# Minibinder edits against a DUF5659 domain-containing protein

The target was a DUF5659 domain-containing protein from Desulfosarcina alkanivorans.

Target sequence: MSVQSQRLETTDIYKSAVFLCNGGRLAGVRFKERKRGIVSFLIEGDGILQVDLDYRNGSAQVNALQLRHTLNHLRDVLFTRLREQGERKHGNRTGGHRSGQAY

Starting binder: SERERERERERERERIIRELRELWRELRRDPEASEKEALVAENLIIFVRIFLSGGNRRKARRYLRRELAETKSPRIRRKIRSILRRV

Computed backbone of the complex, before any changes:
Amino acid sequence: MSVQSQRLETTDIYKSAVFLCNGGRLAGVRFKERKRGIVSFLIEGDGILQVDLDYRNGSAQVNALQLRHTLNHLRDVLFTRLREQGERKHGNRTGGHRSGQAY
Amino acid sequence: SERERERERERERERIIRELRELWRELRRDPEASEKEALVAENLIIFVRIFLSGGNRRKARRYLRRELAETKSPRIRRKIRSILRRV
């Protein structure tokens, strides 16, 4: 095993988008608190811990248009997951849960 | 001209993105689709917006071939093969 991707979980959608613009990929989505609708993004990639440090200290670099598009996409992912969760919570459907779904 | 070819590549990327978003929505609505299938589609959308716009065709094709080898989803495999013919 010569290379390992680093992994990070965060509820910060802006940080998530910065990771994805810097070569990260989305590994999943988890509900942290279902009642409050709090969702975390699971991100993996090489150098992701360095990107995390750069983000926290204000030195992370991103293309503005790529960031905009990535944020919009993550919002779509988030709202889709929240809508699906709301449908199960209200009992309107007993729709199948996806195989391999984190939640 | 080179400018016309670049505009056509941009239009093709936008068509690919629209197709990927439609596949993603289909996978999310389909109770038989796995979360892993949907995640691959979600990541492909990100990939096209970031890597294909950067102009590194060889790296982009290598990424797509790797994903094709790893995914078992027939719908995703067909989409990746379609993208490979267009990039």
């Amino acid at each position: 095993m010569s290379v390992q991707s680093q992994r990070l979980e965060t509820t910060d959608i802006y940080k998530s988008a910065v990771f994805l613009c810097n070569g990260g990929r989305l590994a999943g989505v988890r509900f942290k608190e279902r009642k409050r609708g709090i969702v975390s993004f699971l991100i993996e990639g090489d150098g992701i811990l360095q990107v995390d440090l750069d983000y926290r200290n204000g030195s992370a670099q991103v293309n503005a248009l790529q960031l905009r598009h990535t944020l919009n996409h993550l919002r779509d992912v988030l709202f889709t997951r929240l809508r699906e969760q709301g449908e199960r919570k209200h009992g309107n459907r007993t729709g199948g849960h996806r195989s391999g779904q984190a939640y | 001209s080179e400018r016309e070819r670049e505009r056509e590549r941009e239009r093709e990327r936008e068509r690919i993105i629209r197709e990927l978003r439609e596949l993603w929505r289909e996978l999310r609505r389909d109770p038989e689709a796995s979360e892993k299938e949907a995640l691959v589609a979600e990541n492909l959308i990100i990939f096209v917006r970031i890597f294909l716009s950067g102009g590194n065709r060889r790296k982009a094709r290598r990424y797509l071939r790797r994903e094709l080898a790893e995914t078992k989803s027939p719908r995703i495999r067909r989409k990746i093969r379609s993208i490979l013919r267009r990039v």

All structures and binding outcomes here were computed, and none was measured experimentally.

## The contacts around target H73 and R81

The first variant was S34N/K36N/I46P. In the binder, loop residue S34 had grazed target R98, K36 had no stable contact, and I46 in helix 2 had rested against target L20 and H73. Predicted binding worsened sharply from the starting design, which remained the current lead. No reliable pose emerged. Proline lacks the backbone NH that a helix needs, so I46P was the likeliest cause, although its effect was not isolated.

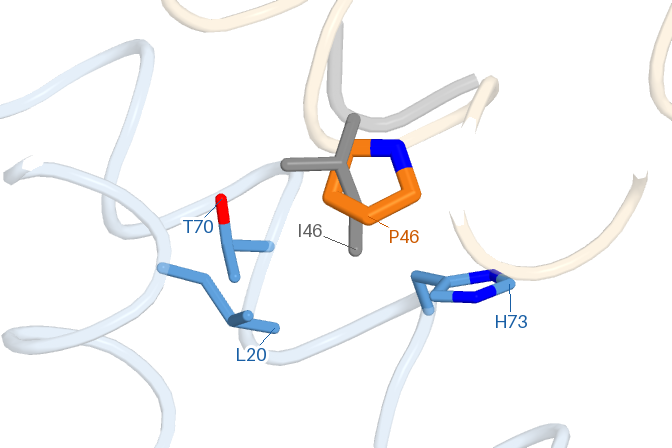
I46P beside target L20, T70 and H73, with the old side chain in gray, the new one in orange and target residues in blue. In every panel, a dashed line is a polar contact in that particular model; the discussion ignores those that don't recur across predictions.

E42K reversed a charge in binder helix 2. The glutamate had formed a salt bridge with target R81, lain against target H73 and V77, and shared a backbone hydrogen bond with that histidine. Modelling placed the variant far below the current lead and could not settle on a pose. Lysine probably turned attraction to target R81 into repulsion.

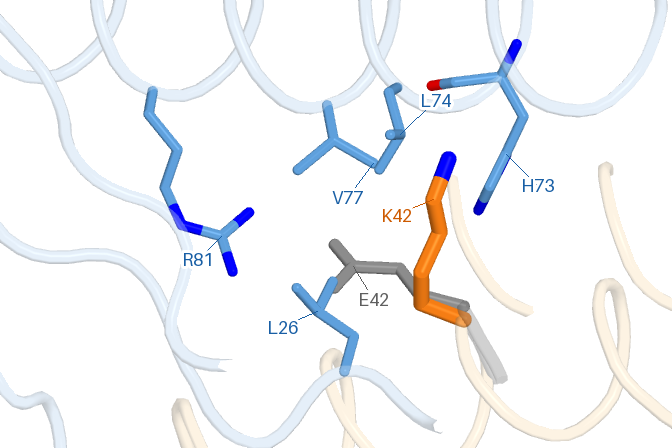
E42K laid onto the earlier design's pose, with target L26, H73, L74, V77 and R81.

L27Y put an aromatic ring in binder helix 1, where the leucine had only brushed target R98. Predicted affinity was severely compromised, and the binder could not be placed with confidence. So faint a contact did not explain the loss, though the larger ring may have disturbed the binder's own packing.

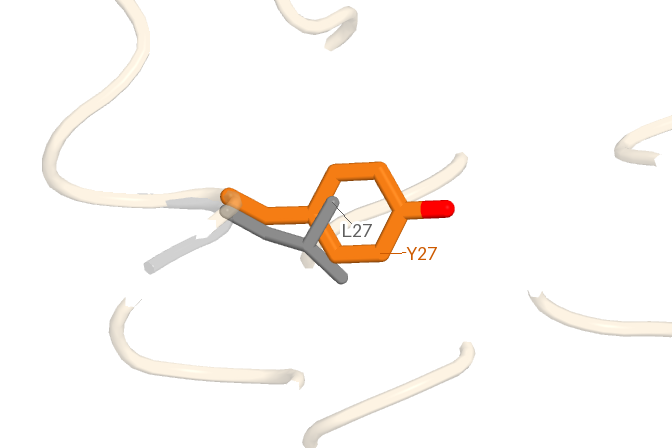
L27Y, with no target residue near enough to be drawn.

D30E/E35Q/E42R changed three acidic binder residues. D30 had grazed target R98, E35 had leaned on that arginine, and both E35 and E42 had formed salt bridges with target R81. Binding was predicted to worsen greatly, with no dependable pose. The variant removed both acidic partners of target R81 and set a positive charge beside it, a plausible cause, though the edits were not separated here.

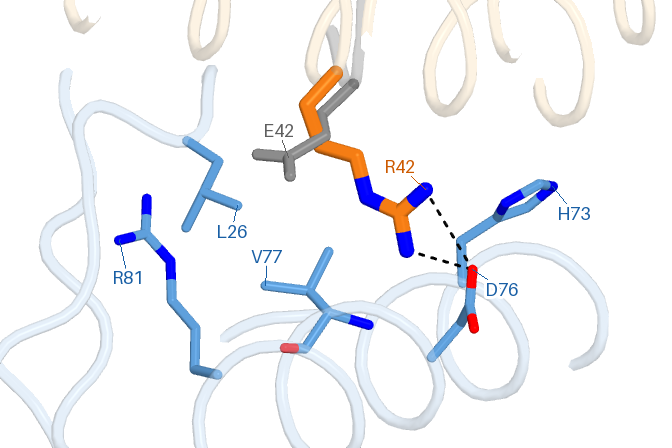
E42R with target L26, H73, D76, V77 and R81.

I45T altered a helix 2 isoleucine that had packed against target H73. The prediction put it far below the current lead and gave no trustworthy pose. Threonine is smaller, more polar and less suited to helices, so it may have weakened both the cover over the histidine and the helix providing it.

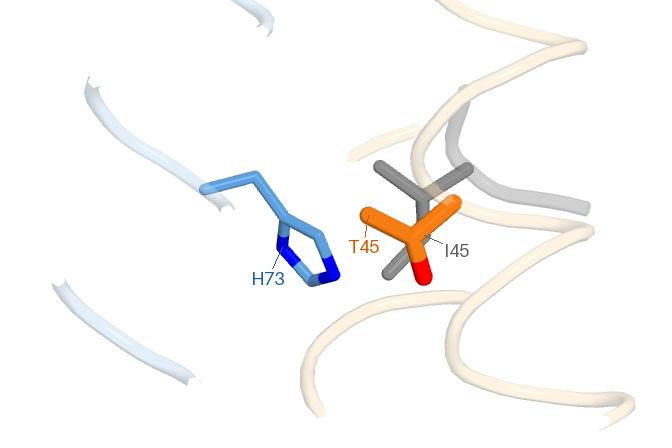
I45T next to target H73.

## Helix 2, from target C21 to V77

I50R replaced a binder isoleucine that had sat against target C21 and Q66. Predicted affinity improved, and the variant became the current lead. The arginine donated hydrogen bonds to the backbone of target L20 and C21, while binder E67 lost its salt bridge with target R25. Carbonyls near the end of a helix often lack partners, and a long side chain able to reach them probably helped in this setting.

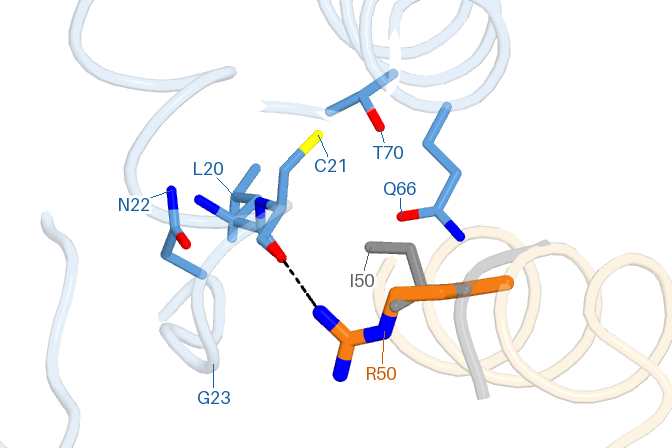
I50R with target L20, C21, N22, G23, Q66 and T70.

R21K/N43Q/R50N changed three polar contacts. Binder R21 had paired with target D76, binder N43 had hydrogen-bonded to the backbone of target L26, and binder R50 to that of target L20 and C21. Computed binding worsened greatly, leaving no reliable pose. Each replacement could still donate hydrogen bonds but had a different reach or shape, suggesting that geometry mattered at one or more of these sites.

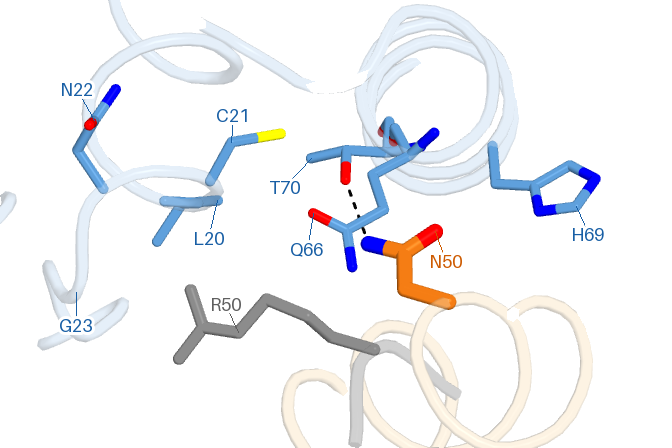
R50N with target residues including L20, C21, Q66 and H69.

P31I/E42N/K72R combined two loop edits with a shorter, neutral residue in place of the glutamate facing target H73, V77 and R81. Binder P31 had skimmed target G95, and binder K72 had no lasting contact. The variant's modelled binding fell far below that of the current lead. Binder N42 hydrogen-bonded to target H73, but neither new loop residue engaged the target. The pose shifted, and binder R28 stopped packing against target T80 and R81. Losing the glutamate's contacts may have contributed, but so may the loop edits.

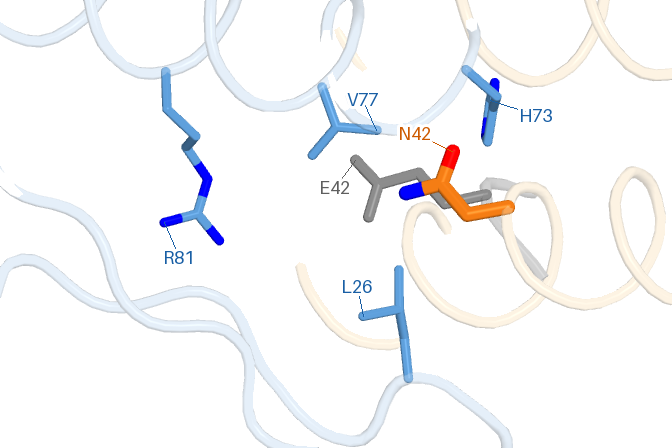
E42N with target L26, H73, V77 and R81.

E42R was then tried alone, again replacing the glutamate paired with target R81. Expected affinity was heavily compromised, and no convincing pose was found. As with lysine, a long cationic side chain seemed poorly suited to a site beside a target arginine.

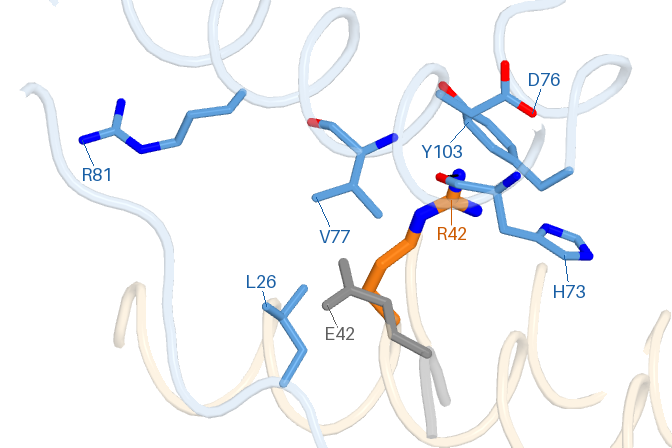
E42R with target L26, H73, D76, V77, R81 and Y103.

S53T/R62A/S82E changed residues in binder helices 2, 3 and 4, none of which had touched the target consistently. Predicted binding improved, and all three edits entered the current lead. Binder T53 made a faint contact with target L65, while the other two stayed out of contact. That hardly explained the gain, and no single edit could be credited.

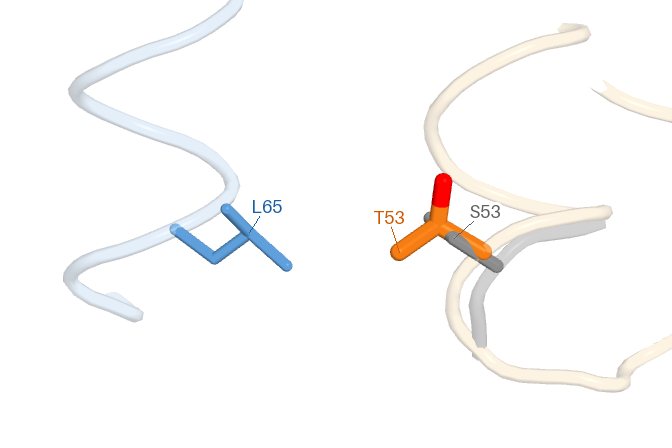
S53T near target L65.

E42Q kept the size of the binder glutamate but removed the charge that had paired with target R81. The calculation placed it far below the current lead. The glutamine lay against target L26, H73 and V77 without a salt bridge, the pose moved, and binder R28 came away from target T80. A side chain this long was apparently tolerated only when it could pair with the target arginine.

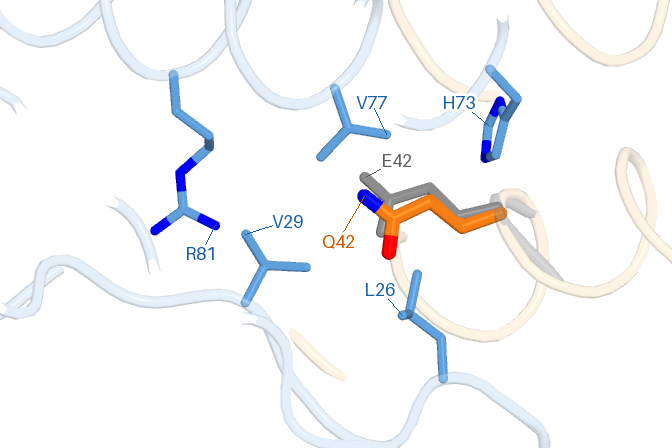
E42Q with target L26, V29, H73, V77 and R81.

## The target's G24 loop and the helix carrying H73 and D76

R25Y/F47Q edited binder R25, which had no stable contact, and binder F47, which had rested on the target's own R25. Predicted affinity improved, and both edits were carried forward. Binder Y25 brushed target D76, and binder Q47 hydrogen-bonded to the backbone of target L20 and G24.

The pose shifted, bringing binder W24 against target H73 and binder N43 against target R25. Binder R50 traded its hydrogen bond to target L20 for a backbone hydrogen bond with target Q66. An amide probably suited the exposed target backbone better than a phenyl ring, though this variant did not separate the two edits.

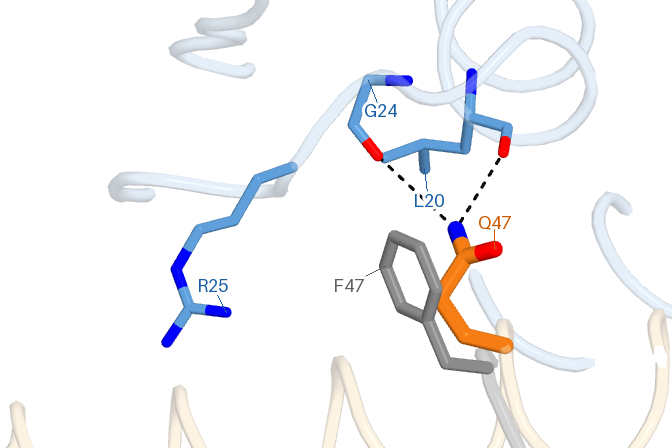
F47Q with target L20, G24 and R25.

Y25M exchanged the binder tyrosine, in light contact with target D76, for a flexible nonpolar chain. Predicted binding held about steady, and the current lead kept its tyrosine. The methionine only grazed target T80 and R83, which suggested that this peripheral position did not then depend on a ring or a hydroxyl.

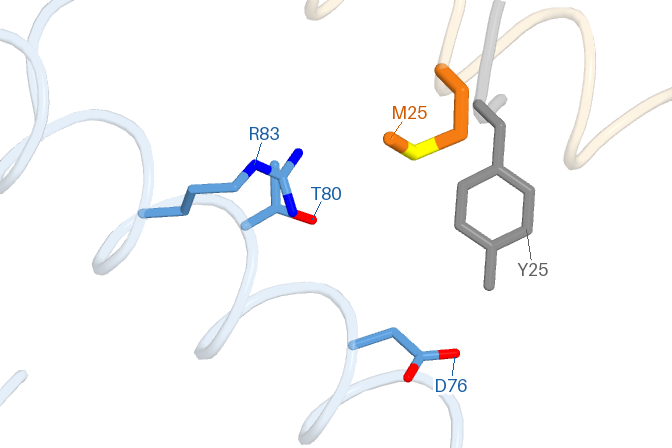
Y25M with target D76, T80 and R83.

E42S put a small hydroxyl side chain in place of the binder glutamate, which had still contacted target H73, V77 and R81. Modelling placed the variant above the current lead, which it replaced. The serine packed against target H73 and hydrogen-bonded to it. Binder Y25 gained a hydrogen bond to target D76, and binder I46 reached target T70. In exchange, binder R28 and T53 lost their packing against target R81 and L65, respectively, and binder R50 lost its hydrogen bond to target C21.

The salt bridge from position 42 was therefore dispensable, perhaps because binder E35 still paired with target R81. Serine may have let the helix settle against the histidine in a way that the bulkier neutral amides did not.

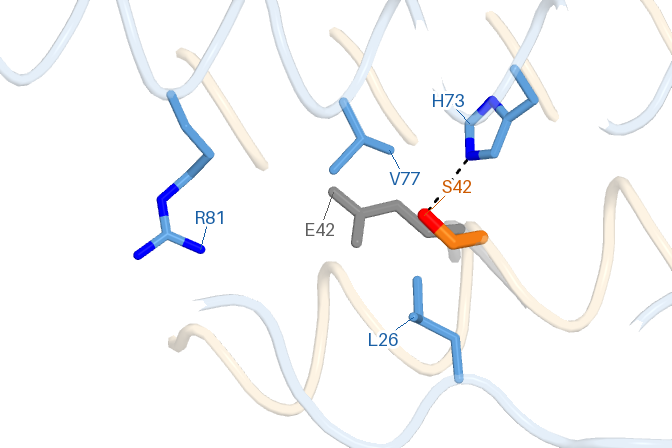
E42S with target L26, H73, V77 and R81.

## The target's edge from L20 to V29

Q47L removed the binder amide that had bonded to the backbone of target L20 and G24. Computed affinity was compromised, so the glutamine stayed. Leucine made only slight contact with target G24, and binder I46 lost touch with target T70. New hydrogen bonds from binder R49 to target H69 and from binder R50 to the target L20 backbone evidently did not compensate. This single edit supported the idea that position 47 was better served by a hydrogen-bonding group.

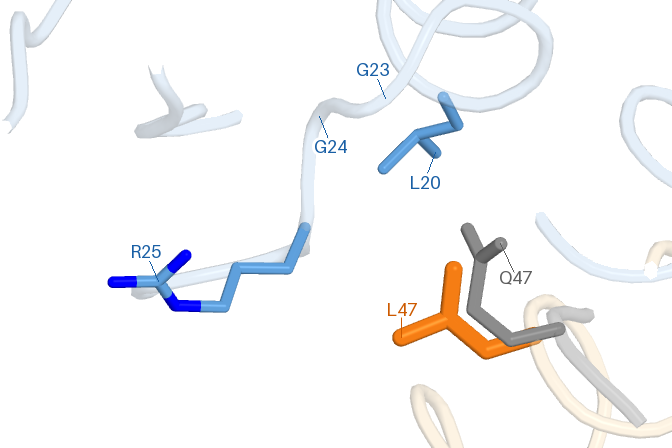
Q47L with target L20, G23, G24 and R25.

L39E introduced a charge where the binder leucine had covered target L26, A27 and G28. Binding was predicted to worsen, and the edit was dropped. The glutamate only skimmed those residues and target V29. This stretch of strand probably favored a nonpolar cover, since a carboxylate is costly to take out of water without a partner.

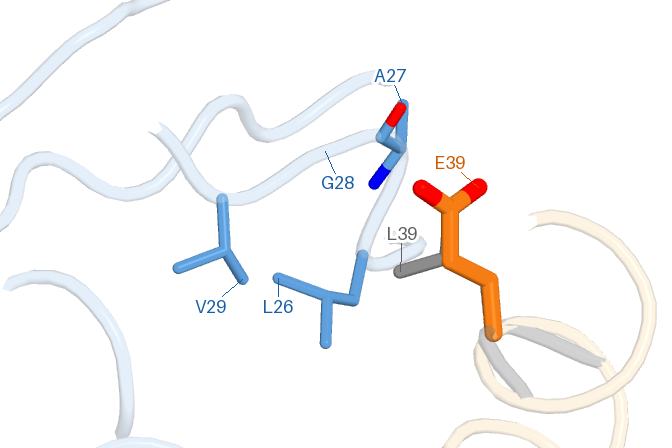
L39E with target L26, A27, G28 and V29.

R50M replaced the binder arginine, which by then simply lay against target C21 and Q66. The prediction placed it roughly level with the current lead, and arginine was retained. Methionine packed against the same two residues. With the earlier hydrogen bonds already gone, a long, flexible chain seemed sufficient whether or not it was charged.

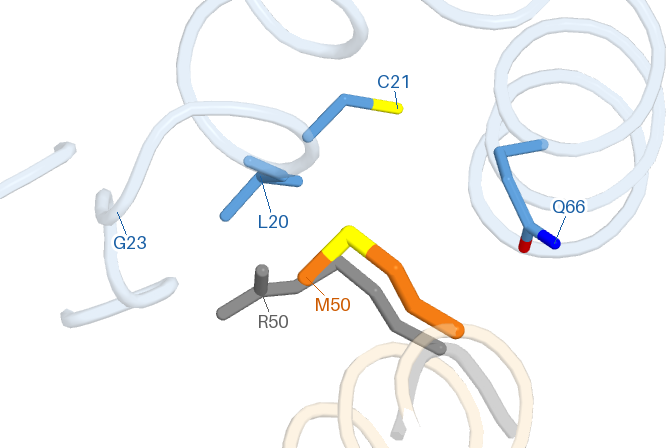
R50M with target L20, C21, G23 and Q66.

## The whole interface

The best design overall carried R25Y/E42S/F47Q/I50R/S53T/R62A/S82E. It was predicted to bind far better than the starting design, and its interface was modelled with confidence.

Final binder: SERERERERERERERIIRELRELWYELRRDPEASEKEALVASNLIIQVRRFLTGGNRRKARAYLRRELAETKSPRIRRKIREILRRV

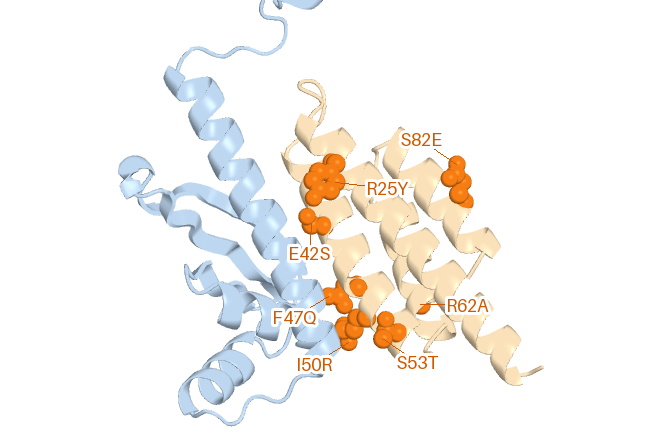
The whole final complex, with the target in pale blue, the binder in pale orange and side chains that differ from the start as orange spheres.

The predictions favored an interface carried by binder helix 2. Around target H73, that meant nonpolar I45 and I46 beside a small hydrogen-bonding residue, serine, at position 42. Along the target's L20 to G28 stretch, it meant leucine at binder position 39 and amides at 43 and 47 that bonded to the target backbone. Binder position 50 suited a long side chain, with arginine and methionine about equal in the final setting.

Binder W24 lay along the target helix from H73 to T80, and binder R21, R28 and E35 formed salt bridges with target D76, E84 and R81, respectively. These contacts were present in both the starting and final designs, though none was tested alone. Binder position 25 accepted tyrosine or methionine.

On the binder, the predictions disfavored lysine, arginine or glutamine at 42, threonine at 45, glutamate at 39, leucine at 47 and tyrosine at 27. Proline within helix 2 and asparagine at 42 also looked worth avoiding, though that evidence came only from combined edits.